Substitutions in a nanobody modelled against a Heliomicrobium DsrE/DsrF-like protein

The target was a DsrE/DsrF-like family protein from Heliomicrobium, possibly a single domain of the full protein.

Target sequence: MKIIYHVGDMQGWPKVFNSLGGFFQVAPQSFDLLILANGPGVQGLVKTDNPQGDFSPYERLPELVEKGAKILACENALRRNNIDVKDLPAFVSTVSSSIVELAEKQAAGYSYIRA

The site comprised the target's helical residues Pro62, Val65, Glu66, Val85 and Lys86, a loop running from Leu88 through Pro89, Ala90 and Phe91 to Val92, and the strand residue Ser93. The binder was a nanobody (VHH) of 126 residues, numbered sequentially along the chain rather than by an antibody scheme.

Starting nanobody sequence: QVQLQESGGGLVQAGGSLTLSCAVSGLKFSKYAMGWFRQAPGKEREFVAAISSSGGSTYYTDSVKGRFTISRDNAKNTVFLQMNSLKPEDTAVYYCAALLAPGPSRIMNAKDYLYWGQGTQVTVSS

Predicted structure:
């Protein structure tokens, strides 16, 4: 089972955590789960000073990776959001273009889910 | 909750040996690379050694190569640092740390490590 889960904005992150709880319960023993952040969604991949209790995926990203998810960030989105690659968690990989990545993965048999 | 607990530090004469241990709980140990860092008074915390999650790759800072050996026991959730031929410049607080990463490119960067122990003092007298 191959899935690419697309997070294009910050509102997508709570949905990712909610839906993946269900996925991990029913997933086969072997799966390939990619989470691609682009647009403003990349802001969830860095630590922020947000003491007002807004949902912050940053501290919970290790949960996803421990369960087998691979997290990808679009380089164009990082630049537009003024995020240095050095500030990403070590488990986040980058891709040069989110459109190219999404097209290539769907051609390779990944199911697309927009968060 | 995640805990990293170092032990095995102490006072030793130059040329002596020590073995540091770090017991880890509260995480899936086999998913983490493990590192040792050290900090001497008035200096920045520096990379010493790291071992991949599988134990298949090891990394050392130049000043400890050939003298220090990192190893791990995934059945006991423990990482070790064997320190031989100790020198006074090895005197520092030694920290165990855990890194969740897909590959080796970030393994030497302290800021990438998610969890840290409280440290154990190693003092090497001349």

All structures and outcomes here came from structure prediction, not measurement, and real binding may differ.

In the starting model, the nanobody's CDR1 residue Tyr32 lay against the target's Glu66 and hydrogen-bonded to it. From CDR3, Leu100 sat on the target's Pro62, Val65 and Phe91, and Leu114 rested on Pro62. The nanobody's Ala101, Arg106 and Asp112 gathered around the target's Ala90, with Arg106 also hydrogen-bonding to the backbone of Leu88. Each mutant was made from, and compared with, the best design so far.

Mutant 1. P102V, in CDR3, gave a poorer predicted binder. The original proline only grazed the target's Phe91, and with valine there the nanobody could not be placed reliably on the target. So faint a contact did not explain the loss, although the proline ring may have been restraining the loop in this sequence. The starting design was kept.

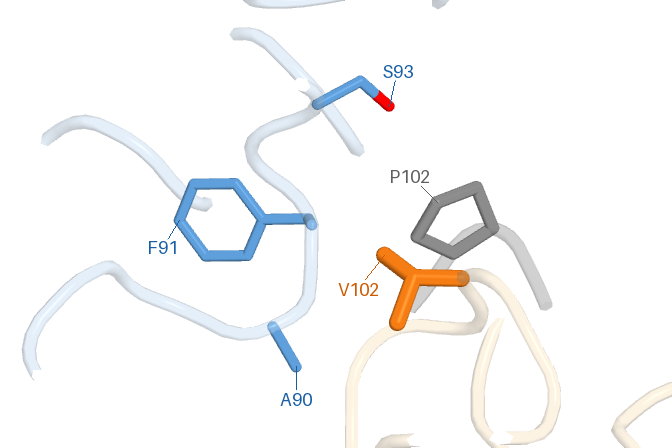
P102V laid onto the earlier design's pose near the target's Ala90, Phe91 and Ser93, with the old side chain gray, the new one orange and target residues blue. In every panel, a dashed line is a polar contact in that particular model; the text follows the consensus of the predictions, so the two can differ.

Mutant 2. With K111R in CDR3, computed binding was essentially unchanged. The nanobody's Lys111 had been at the fringe of the interface, just reaching the target's Lys86. Arginine kept a positive charge close to that positively charged residue, so the exchange offered no obvious chemical advantage. It was not carried forward.

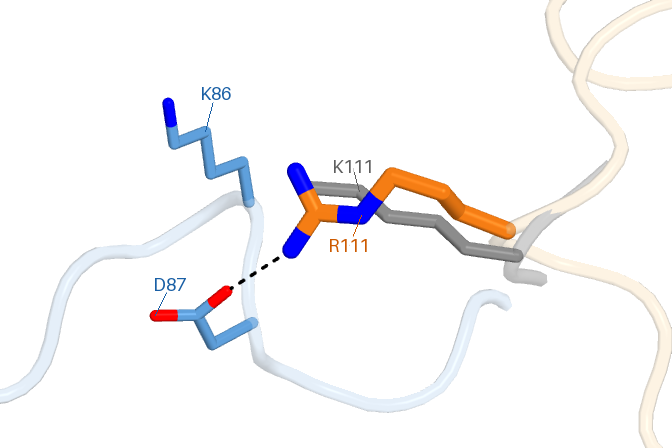
K111R beside the target's Lys86 and Asp87.

Mutant 3. The CDR3 substitution P102T was predicted to bind more weakly. The proline's marginal contact with the target's Phe91 gave way to a model with no dependable binding position. Threonine is branched like valine but polar, and the similar result for both suggested that losing the proline mattered more in this background than the polarity of its replacement. The starting design remained the best design so far.

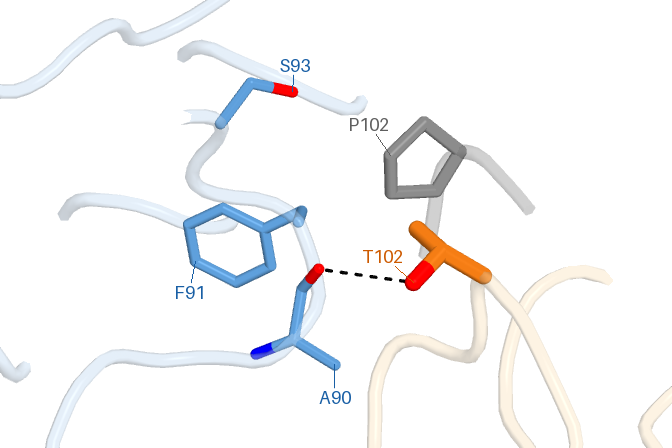
P102T with the target's Ala90, Phe91 and Ser93.

Mutant 4. Computed binding went up with G103D, also in CDR3. Neither the glycine nor the aspartate made lasting contact with the target. Elsewhere, the nanobody's Leu114 came to rest on the target's Phe91, while Arg106 lost its hydrogen bond to the Leu88 backbone. These shifts did not clearly account for the gain. Glycine allows an unusually wide range of backbone angles, so replacing it may have narrowed the shapes available to the loop. This mutant became the best design so far.

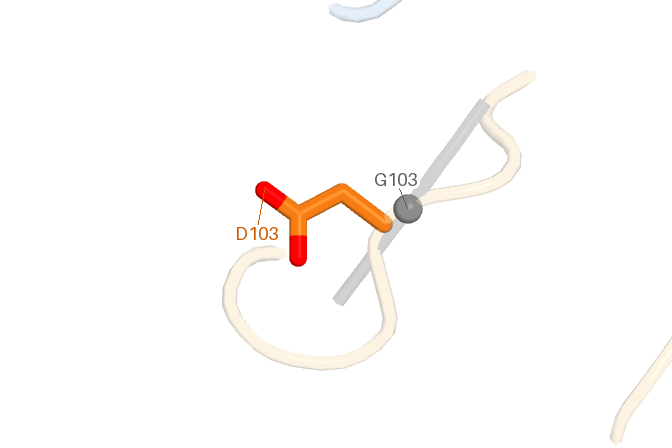
G103D, with no target residue close enough to be drawn.

Mutant 5. Y115V, at the end of CDR3, produced a much poorer predicted binder. The tyrosine had only brushed the target's Pro62, yet the valine mutant had no well-defined placement. Direct contact could hardly explain a drop of this size. The aromatic ring may instead have supported the base of the loop, including the neighbouring Leu114, in a way that a small branched side chain could not. Tyr115 was retained.

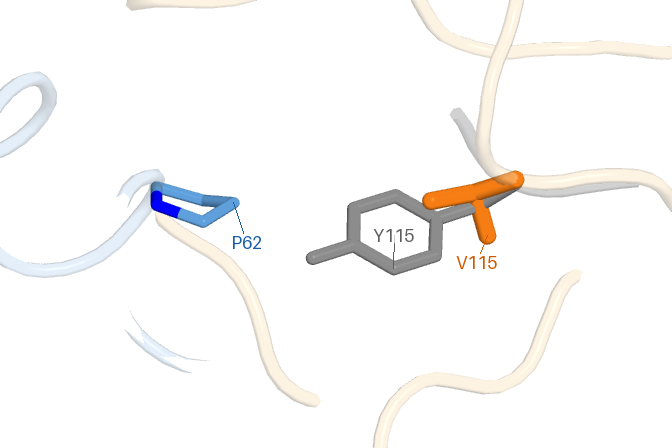
Y115V laid onto the earlier design's pose, near the target's Pro62.

Mutant 6. P102V, now made alongside Asp103, was predicted to bind more tightly. In this background the proline had no persistent contact with the target. Valine lay against the target's Phe91 and formed a main-chain hydrogen bond with Ala90, while the nanobody's Arg106 gained hydrogen bonds to the backbones of Lys86 and Leu88. Valine has the backbone NH that proline lacks, and its nonpolar side chain suits an aromatic neighbour. The same substitution had lowered computed binding in mutant 1, so its effect depended on residue 103. Possibly the loop could spare the proline's rigidity once the adjacent glycine was gone. The design carrying Val102 and Asp103 became the best design so far.

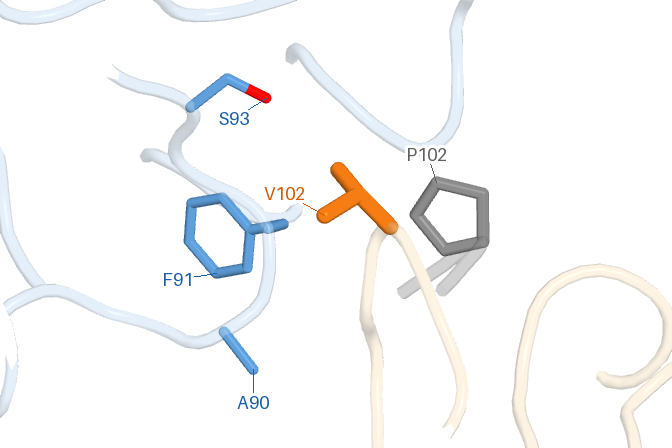
P102V near the target's Ala90, Phe91 and Ser93.

Mutant 7. K28T in CDR1 and A101S in CDR3 were introduced together, and computed binding went down. The nanobody's Lys28 had lain against the target's Glu66, whereas threonine hydrogen-bonded to it through both backbone and side chain. Serine kept the alanine's contact with the target's Ala90 and added a hydrogen bond to its backbone. Meanwhile, Arg106 lost its bond to the target's Lys86 backbone. The new hydrogen bonds may not have repaid the cost of taking hydroxyl groups out of water, or of removing a long, positive side chain from beside a glutamate. The two effects could not be separated, and neither substitution was kept.

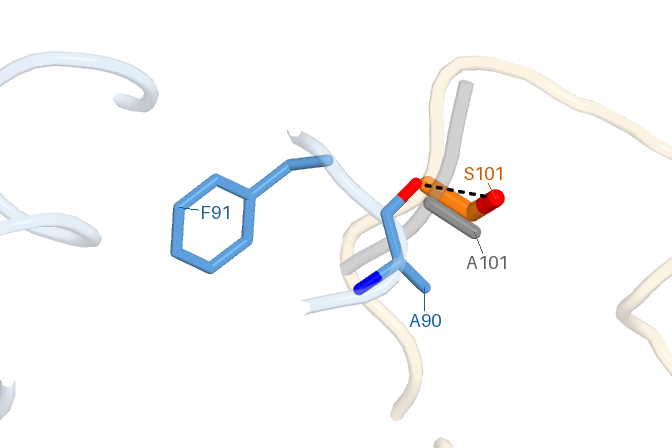
A101S next to the target's Ala90 and Phe91.

Mutant 8. Pairing Y32K in CDR1 with L100I in CDR3 sent computed binding sharply down. Tyr32 had supplied both a contact surface and a hydrogen bond to the target's Glu66, and Leu100 had covered Pro62, Val65 and Phe91. The mutant did not settle into a reliable complex. Lysine complements glutamate in charge but lacks the flat ring of tyrosine, and isoleucine branches closer to the backbone than leucine. Either difference could have spoiled the fit, and both substitutions were dropped.

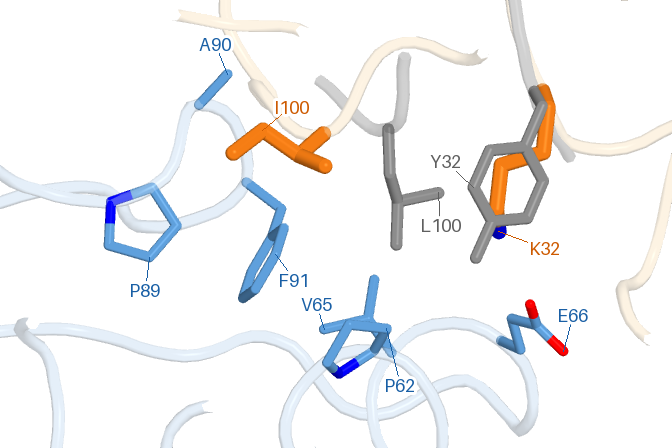
L100I and Y32K laid onto the earlier design's pose, with target residues including Pro62, Val65, Glu66 and Phe91.

Mutant 9. The CDR1 mutant K28G was predicted to bind much more weakly. Glycine formed a backbone hydrogen bond to the target's Glu66, but the lysine's side-chain contact with that residue was gone. As in mutant 7, a hydrogen bond had replaced that contact without benefit. This suggested that the lysine's length or charge was useful beside Glu66, although glycine may also have loosened CDR1. Lys28 stayed.

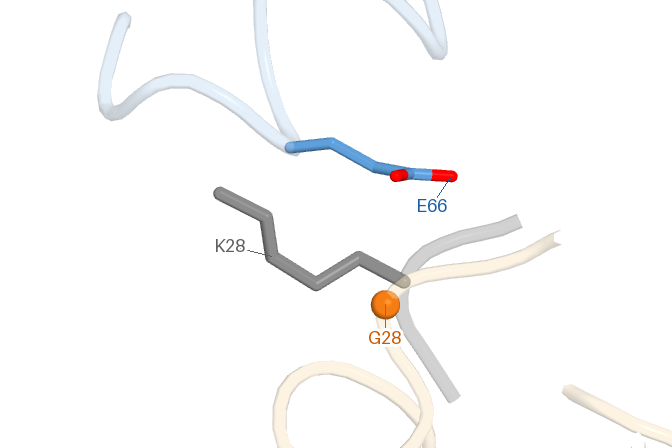
K28G beside the target's Glu66.

Mutant 10. L27N in CDR1, combined with V102G in CDR3, made a far poorer predicted binder. Leu27 had scarcely reached the target's Glu66, while Val102 had rested on Phe91 and shared a main-chain hydrogen bond with Ala90. No trustworthy arrangement of the complex emerged after the change. Glycine removed the side chain that met Phe91 and probably made CDR3 more flexible, but a polar asparagine could also have disturbed the folding of CDR1. Neither was tested alone, and neither was adopted.

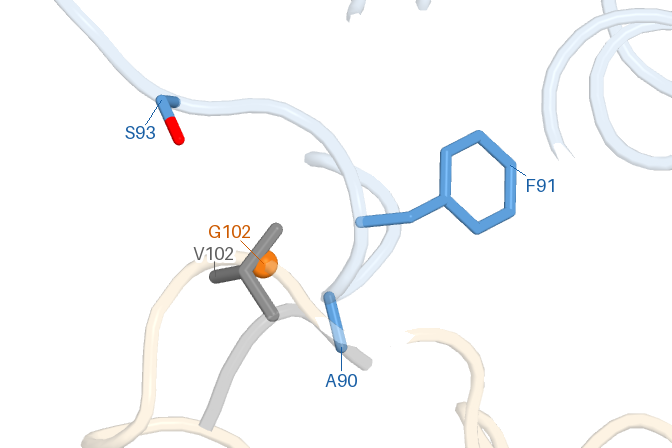
V102G with the target's Ala90, Phe91 and Ser93.

Mutant 11. Computed binding fell steeply when L100M and R106K were made together in CDR3. Leu100 had occupied the target's Pro62, Val65 and Phe91 patch, and Arg106 had lain on Ala90 while bonding to the Lys86 and Leu88 backbones. The mutant's position on the target was uncertain. Both substitutions looked conservative, but methionine is unbranched and more flexible than leucine, and lysine lacks the broad guanidinium group that lets arginine bridge backbone carbonyls. Their shares of the loss were unknown, and the best design so far was unchanged.

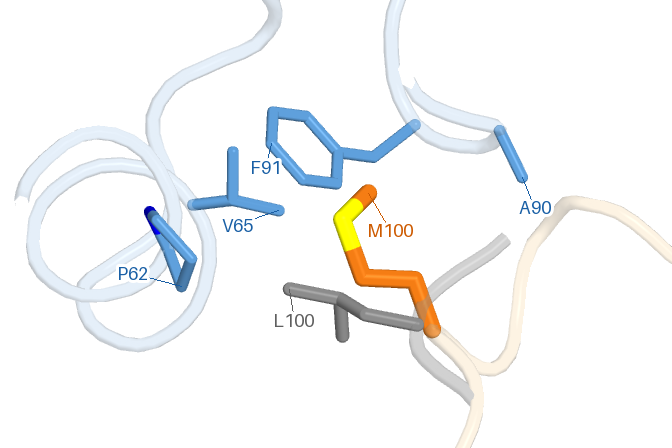
L100M laid onto the earlier design's pose, among the target's Pro62, Val65, Ala90 and Phe91.

Mutant 12. L100F alone, in CDR3, was a much poorer predicted binder. Where leucine had fitted against the target's Pro62, Val65 and Phe91, phenylalanine left the nanobody without a convincing placement. Both side chains are hydrophobic, so the patch appeared to select for size and shape as well, and a rigid ring was probably a poor match. Leu100 was kept.

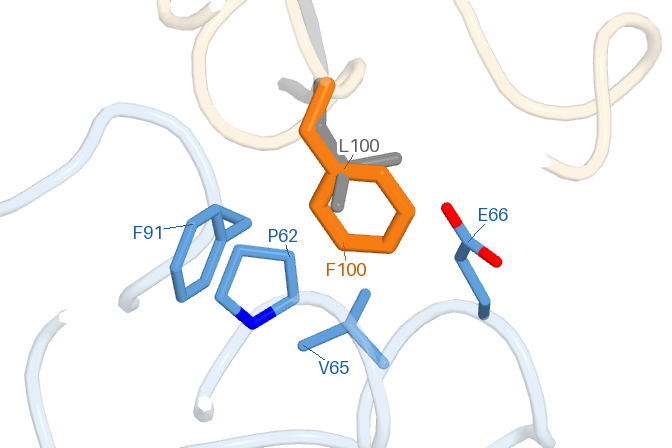
L100F laid onto the earlier design's pose, near the target's Pro62, Val65, Glu66 and Phe91.

Mutant 13. The CDR3 pair R106S and K111E was predicted to bind far more weakly. Arg106 had contacted the target's Ala90 and the Lys86 and Leu88 backbones, whereas Lys111 had only skimmed Lys86. The model gave no reliable docking for the mutant. Serine was presumably too short to replace the arginine's hydrogen bonds, and any attraction between the new glutamate and the target's Lys86 did not rescue the pair. The effect of K111E alone remained unknown, and both substitutions were discarded.

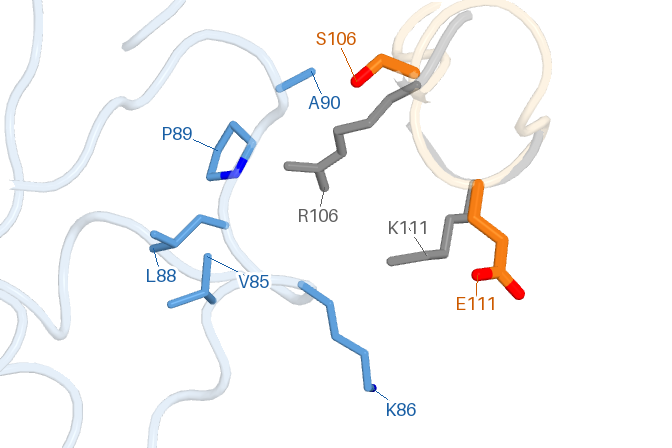
R106S and K111E laid onto the earlier design's pose, with the target's Val85, Lys86, Leu88, Pro89 and Ala90.

Mutant 14. L99I and A101V, made together in CDR3, yielded a better predicted binder. Leu99 had hardly met the target's Ala90, but isoleucine sat against it, and valine maintained the contact that Ala101 had made there. In this design the intervening Leu100 also formed a main-chain hydrogen bond with the target's Phe91. Isoleucine and valine are nonpolar and beta-branched, and they favor an extended backbone, so they may have both enclosed Ala90 more closely and aligned this stretch with the target's loop. The gain could be credited only to the pair, which was carried into the best design so far.

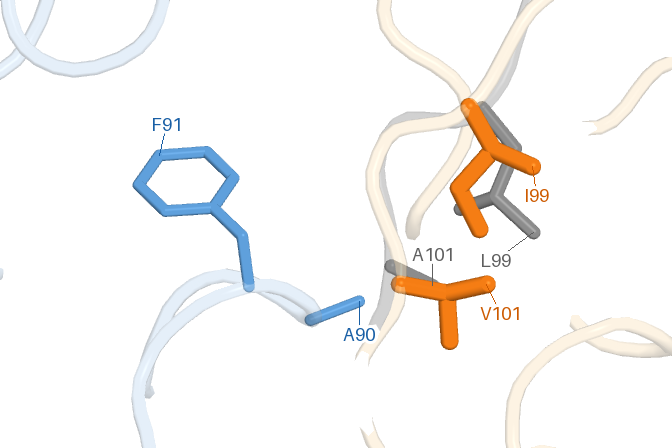
A101V and L99I near the target's Ala90 and Phe91.

Mutant 15. With L100H in CDR3, computed binding dropped a long way. Leucine had combined side-chain contacts to the target's Pro62, Val65 and Phe91 with the main-chain bond to Phe91. The histidine mutant could not be positioned with any certainty. A flat, polar ring probably matched neither the shape nor the chemistry of this nonpolar patch, and it was not retained.

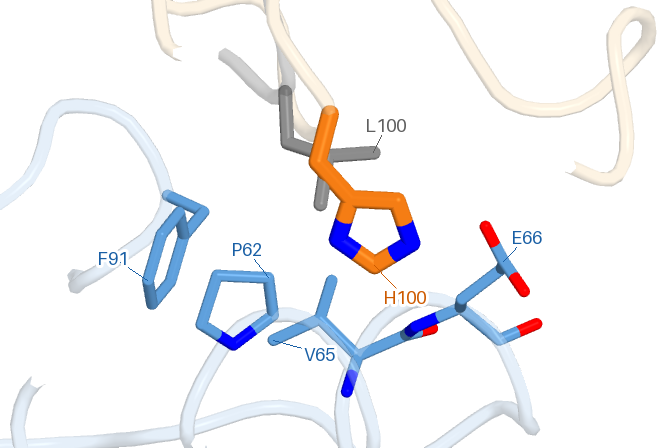
L100H laid onto the earlier design's pose, beside the target's Pro62, Val65, Glu66 and Phe91.

Mutant 16. L100N, at the same CDR3 position, was predicted to bind much more weakly. The leucine's contacts with the target's Pro62, Val65 and Phe91 gave way to an ill-defined complex. Asparagine roughly resembles leucine in outline, but its amide would find few hydrogen-bond partners among those side chains. Together with the phenylalanine and histidine results, this suggested that the patch needed both an aliphatic surface and a particular shape. Leucine again stayed.

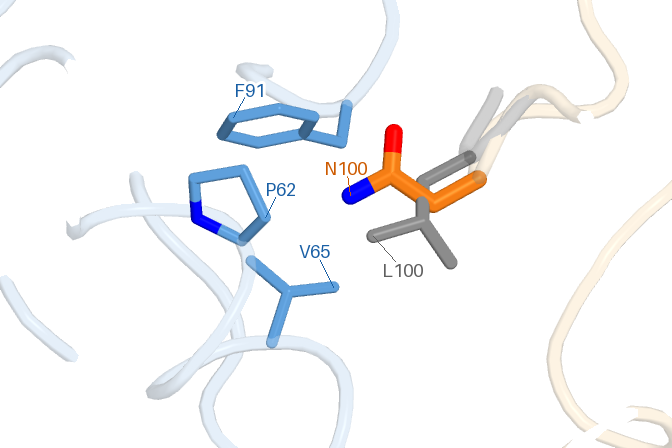
L100N laid onto the earlier design's pose, with the target's Pro62, Val65 and Phe91.

Mutant 17. The CDR3 substitution L114P lowered computed binding greatly. Leu114 had rested on the target's Pro62, and the proline mutant had no dependable placement. Proline has less reach than leucine, lacks a backbone NH and restricts the chain's angles, so it may have both removed the contact and distorted the base of CDR3. It was not kept.

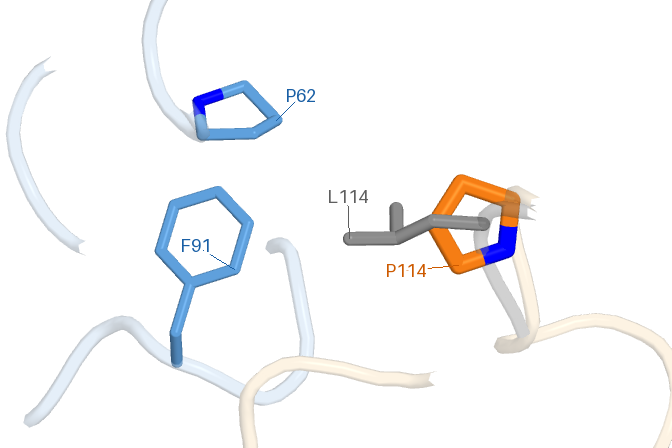
L114P laid onto the earlier design's pose, near the target's Pro62 and Phe91.

The best design overall was mutant 14, which carried L99I, A101V, P102V and G103D. It was a far better predicted binder than the starting nanobody, and its interface was modelled with confidence.

Final nanobody sequence: QVQLQESGGGLVQAGGSLTLSCAVSGLKFSKYAMGWFRQAPGKEREFVAAISSSGGSTYYTDSVKGRFTISRDNAKNTVFLQMNSLKPEDTAVYYCAAILVVDPSRIMNAKDYLYWGQGTQVTVSS

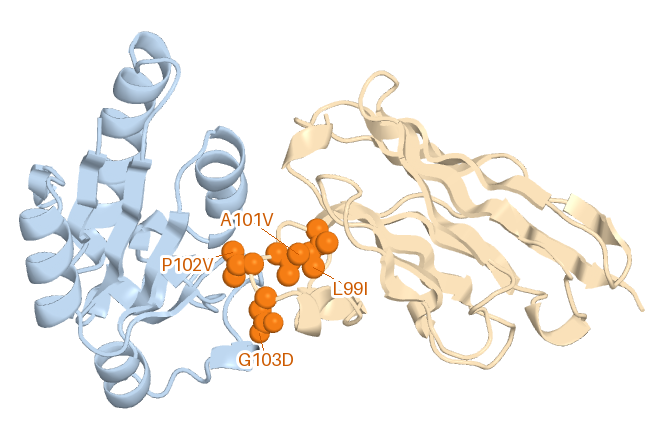
The whole final complex, with the target pale blue, the nanobody pale orange and the side chains that differ from the start shown as orange spheres.

For this target, the predictions favored a nonpolar CDR3 stretch laid along the target's Ala90 and Phe91 and held by main-chain hydrogen bonds. At its center was the nanobody's Leu100, on the patch formed by Pro62, Val65 and Phe91. Aromatic or polar replacements there were strongly disfavored, and isoleucine and methionine fared badly in the pairs in which they were tried. The predictions preferred beta-branched aliphatic residues around it: Ile99 and Val101 together against the target's Ala90, and Val102 against Phe91. Val102 helped only once aspartate had replaced the glycine at position 103, which itself made no lasting contact with the target.

Around this core, the favored design used Arg106 to reach the target's Lys86 and Leu88 backbones, with Lys111 also bonding to the Lys86 backbone and Asp112 resting on Ala90. Lys28 and Tyr32 met the target's Glu66, and Leu114 covered Pro62, with Tyr115 beside it. The evidence for Arg106 and Tyr32 came only from their contacts and from double mutants. The predictions argued against glycine at position 28, proline at 114 and valine at 115. More broadly, they discouraged trading side-chain packing for extra hydrogen bonds, or assuming that a residue with little target contact could be replaced freely.